The target was a TetR family transcriptional regulator from Bacillaceae, possibly only one domain of it. Its site was largely helical and mixed exposed aromatic side chains with polar and acidic ones.

Target sequence: MERKDGKYNQILDAAMKVLSEGGFEKTPVSRIVKEAGVAQGTFYLYFSSKSEVVPAIAERIFNEQMAAISESDRNSATFADTLKVMIVETFRITRRYRNVIIFCYSGMAFYQSFDRWEKIYRPYYNWVQERLDAALERGECSPVIDSESQVKMMISTIENTAENYFFSHSDSSDKTVEDLKKNVFAFLNKTI

Starting design, a 63-residue helical minibinder: MSEERRARIRAAARRRIEEYGVDADDPVSVAVSVVYAALEQGVRLTLSEARDIALEVMEELRQ

Here is the predicted structure of the unmutated complex.
Amino acid sequence: MERKDGKYNQILDAAMKVLSEGGFEKTPVSRIVKEAGVAQGTFYLYFSSKSEVVPAIAERIFNEQMAAISESDRNSATFADTLKVMIVETFRITRRYRNVIIFCYSGMAFYQSFDRWEKIYRPYYNWVQERLDAALERGECSPVIDSESQVKMMISTIENTAENYFFSHSDSSDKTVEDLKKNVFAFLNKTI
Amino acid sequence: MSEERRARIRAAARRRIEEYGVDADDPVSVAVSVVYAALEQGVRLTLSEARDIALEVMEELRQ
């Protein structure tokens, strides 16, 4: 049975901060617990090792991204607006958490089945698919493939484009980021 | 990926593991070093590449 209480969240927040500052490799558990304000034994109640925070951090960042997209989409009138929100928020989150995301996805295959990753993404896929299907009914969109495949490919394209740029550029350029977002939008908008 | 590039990534990962005292018995920790070593060389690994190269590095370190 898994508990995600206040101390769990304190430890994850601390881990995200100190691991982004000092790097995963150089940062001991003692620095994480000092930052979190908890005893070292408390860390091990939730995580059996330092590396076991990796999938939990990945899930936390994904949930933050989903929340940001959902909130920003409240002002969307069309599916094209929703697509822009998805791009903008994904790029913002990836840029913000670049140092953390690099190490999070590197180890996922060792700890979790791809079924856990599908379960984490399923609400996001469904959320986007609902909006795409509504746009289809309004005549706004006419993708040539099924809605679920369309949504998965759109999300994958956005995420990979953001990651490819930010993982390679610690000093990212605002102009280049704006150009990339425009290009991703232009490309994906032609597919819907 | 060429074997030459793969070997350079493994060598860089081993250097990082030794320098930073990375737990060489923890596959996730080794995979992180492998991914950073690849990124330093301009290479973005797939998840399966990162896993496979990490296992190779772990085997090399065991001698």

The structures were computed and each substitution's effect was inferred from a predicted interface, so nothing here was measured. Substitutions and unlabelled residues belong to the binder; target residues are marked as such.

## Candidate 1

V22→R replaced a loop valine that rested against target E25. Predicted binding was far weaker than for the starting design, which remained the running best. R22 found no stable partner, although V28 and V32 gained contacts. Arginine might have paired with the glutamate, but a compact side chain apparently served better.

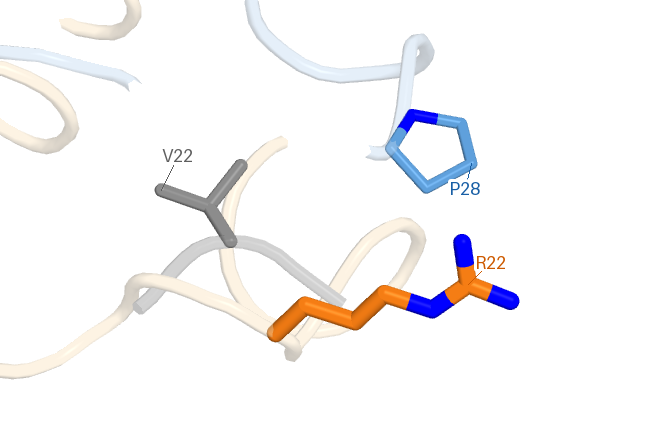
V22→R near target P28, with the old binder laid onto the new pose, the old side chain gray, the new one orange and the target blue. Each close-up shows one of several predicted models, with close polar atoms joined by dashes; the description keeps to bonds found in a majority of the models.

## Candidate 2

R8→E and R15→E changed helix 1 residues with no steady target contact, and L47→Q changed a helix 3 leucine touching target Y105. The model suggested little effect on recognition, and none was kept. Q47 touched target Y105 and A109, while both glutamates stayed off the interface, probably explaining why the charge reversals were tolerated.

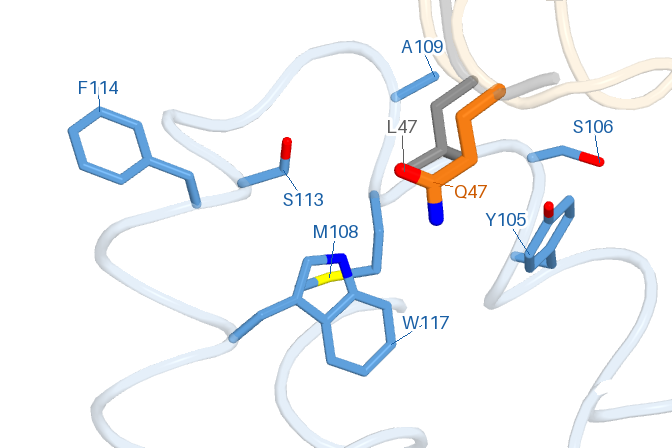
L47→Q beside target Y105, M108 and A109.

## Candidate 3

This candidate combined I17→V, away from the interface, S29→E, which grazed target F24 and S51, and R44→F. The loop arginine had touched target F167, formed a salt bridge with target E163 and hydrogen-bonded to target N164. Together they were predicted to favor binding and became the running best. E29 settled against target F24, F44 lay against target Y105, N164 and F167, and L39 also reached target F167. Aromatic packing may have outweighed the lost polar bonds, though no substitution was isolated.

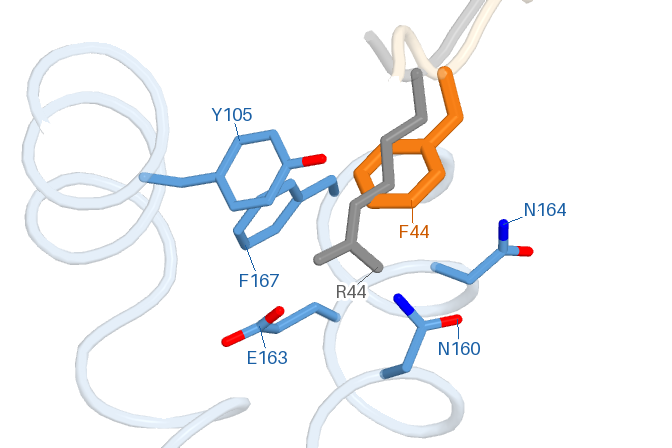
R44→F among target Y105, E163, N164 and F167.

## Candidate 4

L47→Q was tried alone, where leucine touched target Y105 and M108. Predicted binding was about the same, and it was not kept. Q47 preserved both contacts and its backbone hydrogen-bonded to target Y105, without evident benefit.

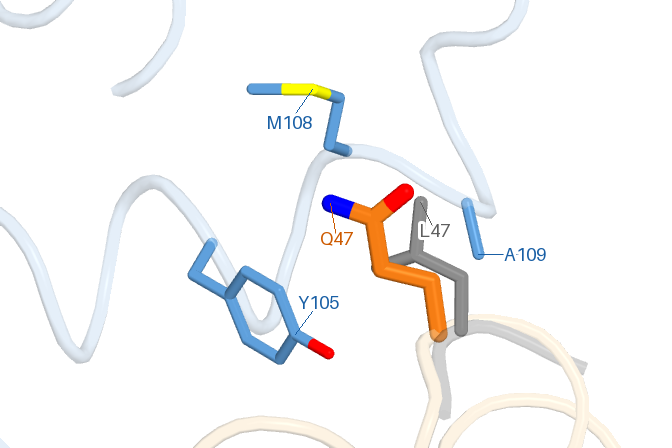
L47→Q beside target Y105, M108 and A109.

## Candidate 5

R51→G and A54→M altered helix 3, where both old residues touched target F110 and R51 also met target A109. The model suggested that the pair hindered recognition, and it was dropped. M54 still touched target F110, but G51 and L55 no longer did. Glycine may have uncovered the ring or loosened the helix, or methionine may have crowded its neighbors.

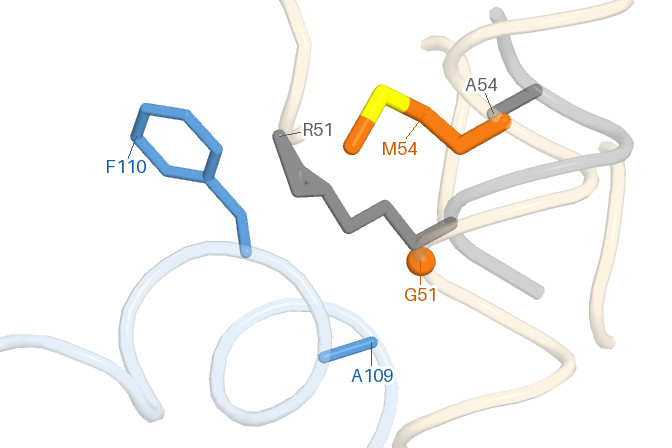
R51→G and A54→M near target A109 and F110.

## Candidate 6

V35→M lengthened a helix 2 residue that sat against target S106. Applied to the running best, it was predicted to disfavor binding and was not kept. M35 touched target Y105 instead, apparently a poor exchange for valine's fit in these surroundings.

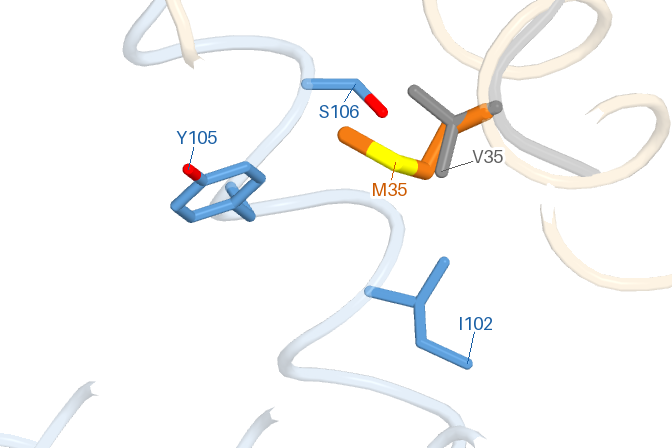
V35→M near target I102, Y105 and S106.

## Candidate 7

T46→S removed a methyl group from a loop residue that only brushed target Y105. Computed binding was essentially unchanged, and T46 stayed. Serine made the same glancing contact, suggesting that the methyl contributed little.

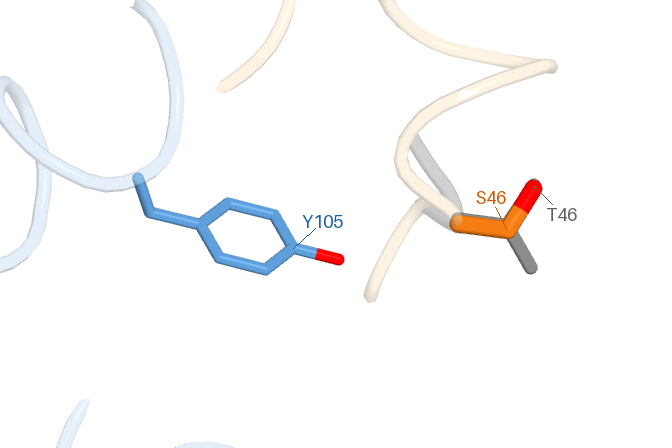
T46→S beside target Y105.

## Candidate 8

F44→W, T46→V and R51→E came together. F44 had touched target Y105, N164 and F167, T46 had skimmed target Y105, and R51 had met target A109 and F110. The model suggested poorer recognition, so the set was dropped. All the new residues kept the same partners, leaving the decline unexplained by contacts.

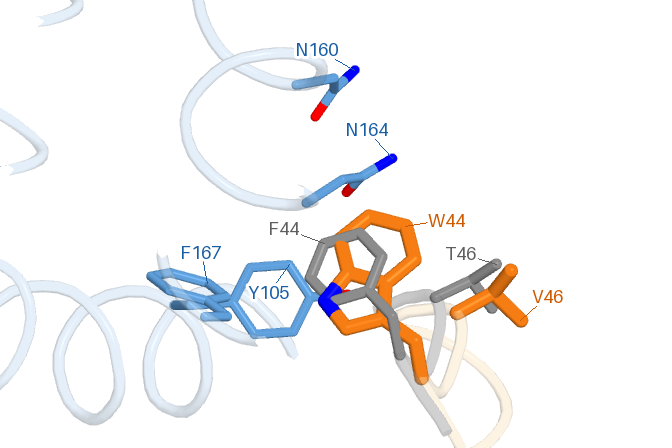
F44→W and T46→V near target Y105, N164 and F167.

## Candidate 9

E29→W, F44→Q and R51→F replaced residues lying against target F24, the target Y105/N164/F167 patch and target A109/F110, respectively. The combination was predicted to disfavor binding strongly and was discarded. The model could not place the binder reliably, so new contacts were unreadable. Losing the ring at 44 or adding bulk elsewhere could have been responsible.

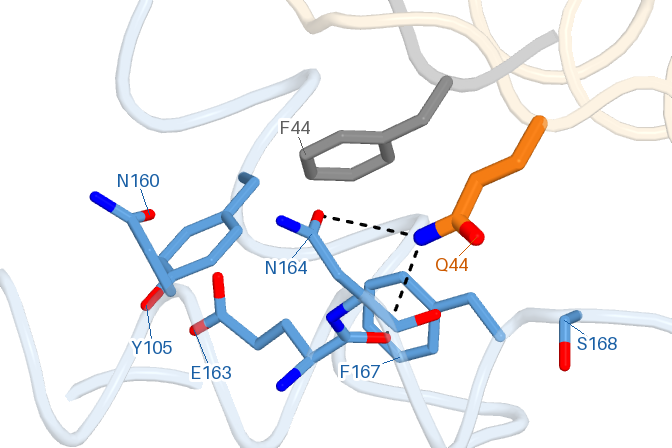
F44→Q near target Y105, N164 and F167.

## Candidate 10

S33→I removed a hydroxyl that hydrogen-bonded to target E25, L39→V shortened a contact with target I102 and F167, and L47→K put a charge beside target Y105 and M108. Predicted binding was far weaker, and nothing carried forward. No dependable binding arrangement emerged. Isoleucine cannot replace serine's hydrogen bond, but any of the substitutions might have contributed.

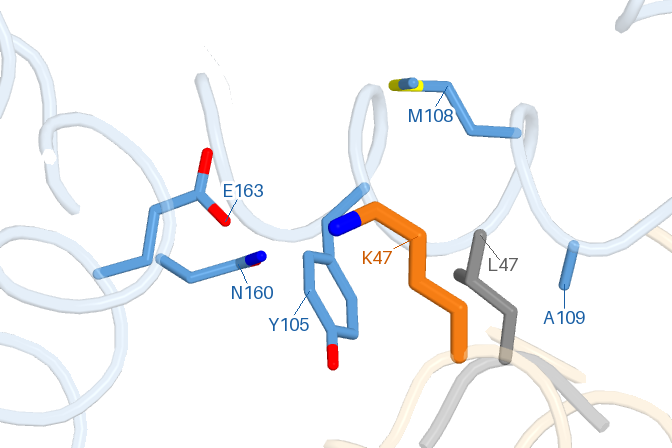
L47→K near target Y105, M108 and A109.

## Candidate 11

V32→K changed a valine nestled against target F24, F103 and S106. It came with L39→V, beside target I102 and F167, and L55→F, beside target F110. The model suggested severely hindered recognition, and the set was dropped. The binder's placement was uncertain. Burying lysine among aromatic rings was a plausible cost, though L39→V was also shared with candidate 10.

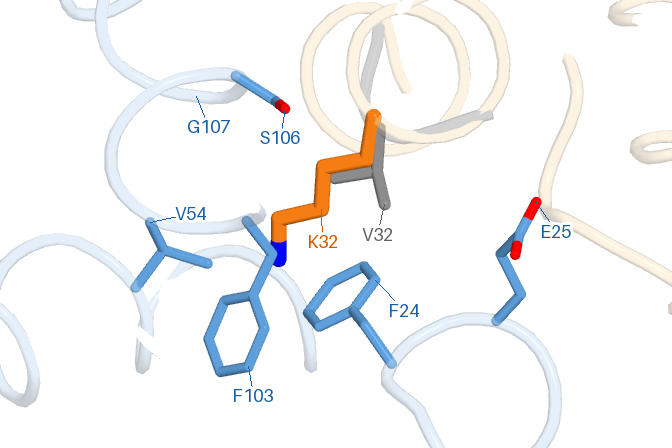
V32→K near target F24, F103 and S106, with the variant laid onto the earlier design's pose.

## Candidate 12

V35→M, at the contact with target S106, was paired with A50→I, where alanine had no steady partner. The pair was predicted to favor binding and became the running best. M35 reached target Y105 and F167, and I50 met target Y105 and A109, while V32 lost target S106. Since V35→M alone had fared worse on the same design, isoleucine probably made the difference, by filling unused space or helping methionine fit.

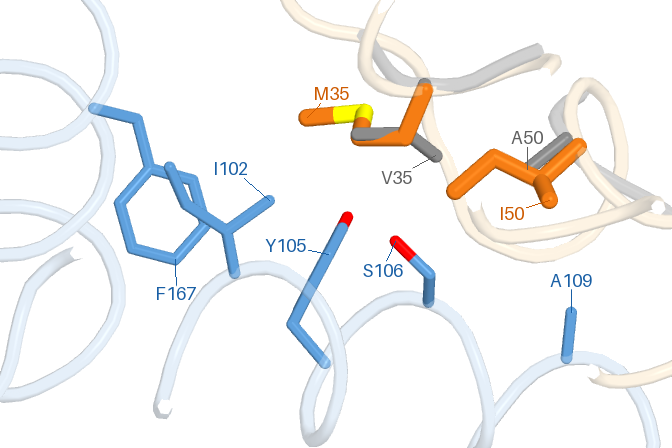
V35→M and A50→I near target Y105, S106, A109 and F167.

## Candidate 13

P27→R and E29→Y changed the start of helix 2, where the old residues touched target F110 and F24, respectively. Computed binding was much weaker, and neither was kept. Both contacts survived and Y29 added target E25, so contacts did not explain the drop. Proline may have helped shape the helix's first turn.

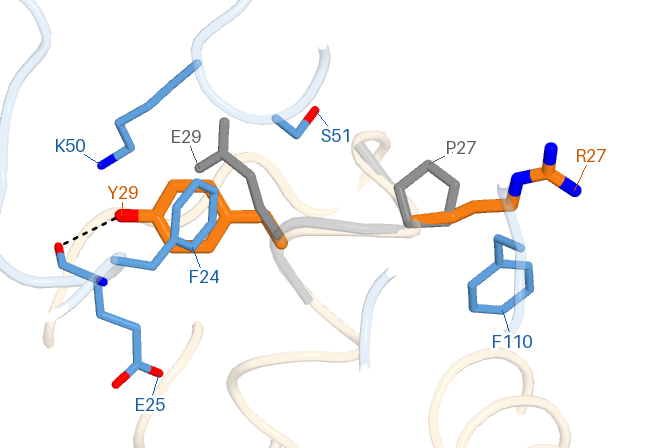
P27→R and E29→Y near target F24, E25 and F110.

## Candidate 14

F44→L removed a ring now touching target Y105, E163, N164 and F167, and A54→D added a charge against target F110. The model suggested that this hindered recognition, and the running best stood. L44 retained only target N164 and F167, and L55 lost target F110. Reduced coverage and a carboxylate beside a nonpolar ring were both plausible causes.

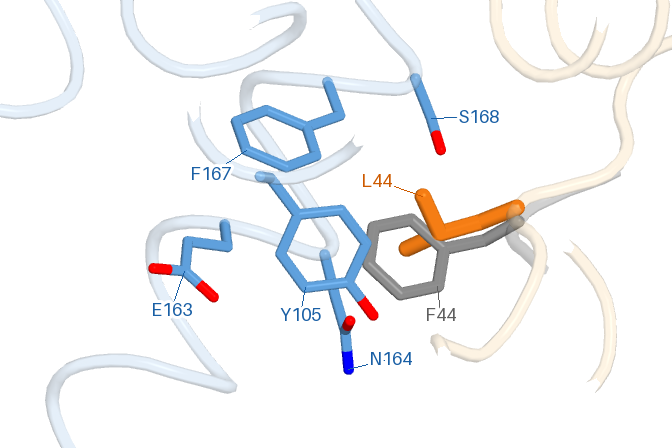
F44→L among target Y105, E163, N164 and F167.

## Candidate 15

M35→V, F44→M and L47→P changed residues that all touched target Y105. M35 and F44 also shared target F167, and L47 met target M108 and A109. The set was predicted to disfavor binding heavily and was discarded. V35 lost target F167, M44 touched only that residue, and P47 merely grazed target A109. Thinner packing around the target's rings was the likely cost.

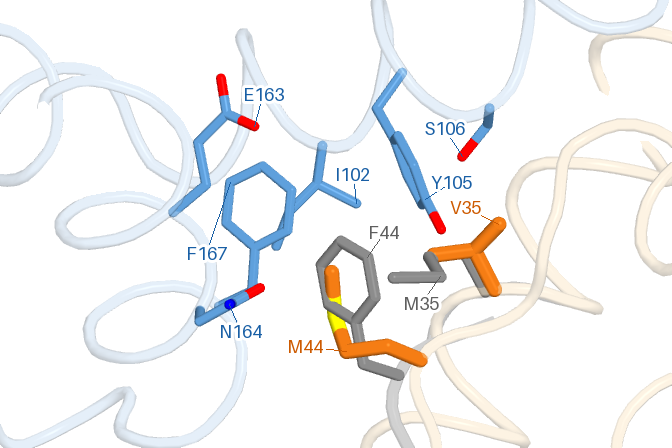
F44→M and M35→V near target Y105, S106 and F167.

## Candidate 16

R16→K changed helix 1's salt bridge partner for target E25, and F44→Y added a hydroxyl to the ring against target Y105, E163, N164 and F167. Predicted binding was far weaker, and both were dropped. K16 kept the salt bridge, but V22 lost target E25 and Y44 lost target E163. These modest shifts did not readily explain so large a decline.

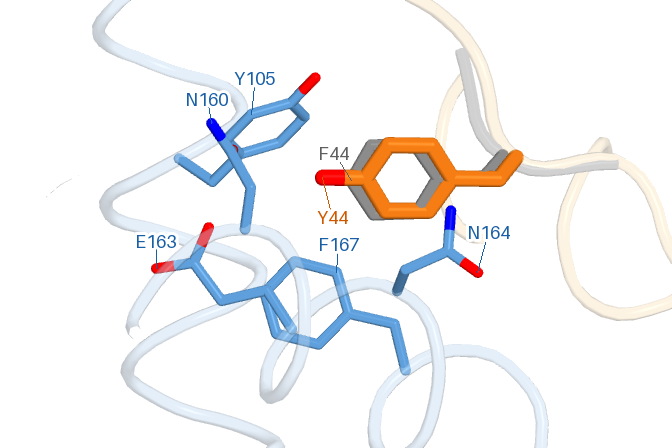
F44→Y among target Y105, E163, N164 and F167.

## Candidate 17

L47→Q was applied with M35 and I50 in place, where leucine touched target Y105, M108 and A109. The model suggested enhanced recognition, making this the running best. Q47 hydrogen-bonded to target Y105 through its own backbone and also bonded to that residue's backbone, while I50 gained target S106. The previously neutral glutamine may have needed its new neighbors to position its amide.

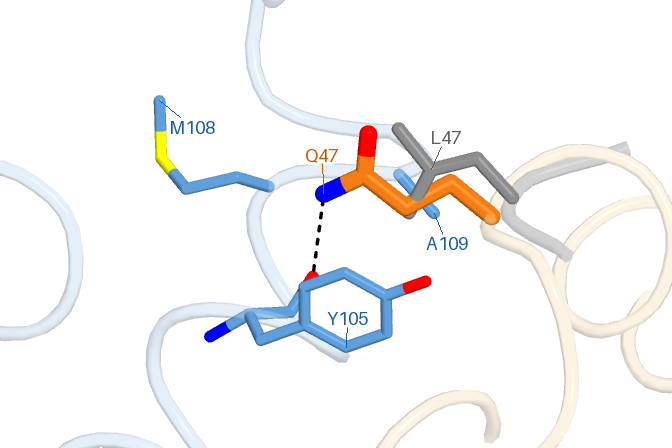
L47→Q beside target Y105, M108 and A109.

## Resulting design

Candidate 17 was the overall best, carrying I17→V, S29→E, V35→M, R44→F, L47→Q and A50→I. Its interface was confidently modelled, and its predicted binding was far better than the start's.

Final sequence: MSEERRARIRAAARRRVEEYGVDADDPVEVAVSVMYAALEQGVFLTQSEIRDIALEVMEELRQ

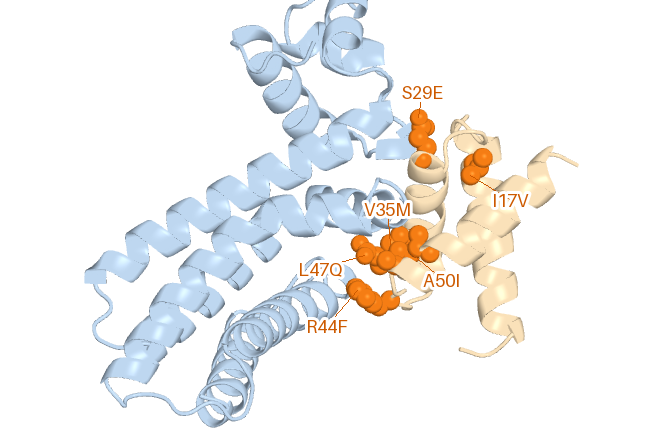
The whole final complex, with the target pale blue, the binder pale orange and side chains that differ from the start as orange spheres.

## What the target wanted

The predictions favored close packing around target Y105 and F167, supplied by phenylalanine at 44, leucine at 39, and methionine at 35 when accompanied by isoleucine at 50. In that setting, glutamine at 47 added useful hydrogen bonding. Elsewhere, compact nonpolar V32 met target F24 and F103, while P27, A31, R51, A54 and L55 covered target F110. Target E25 took a salt bridge from R16, a hydrogen bond from S33 and packing from V22.

The predictions disfavored arginine at 22, and methionine at 35 without its partner. Every candidate that replaced F44, shortened L39, put charge at 32 or 54, or changed R51 also fared worse, though these changes always came with others and remained cautions only. Positions 8, 15 and 46 appeared tolerant of the substitutions tried in the neutral candidates.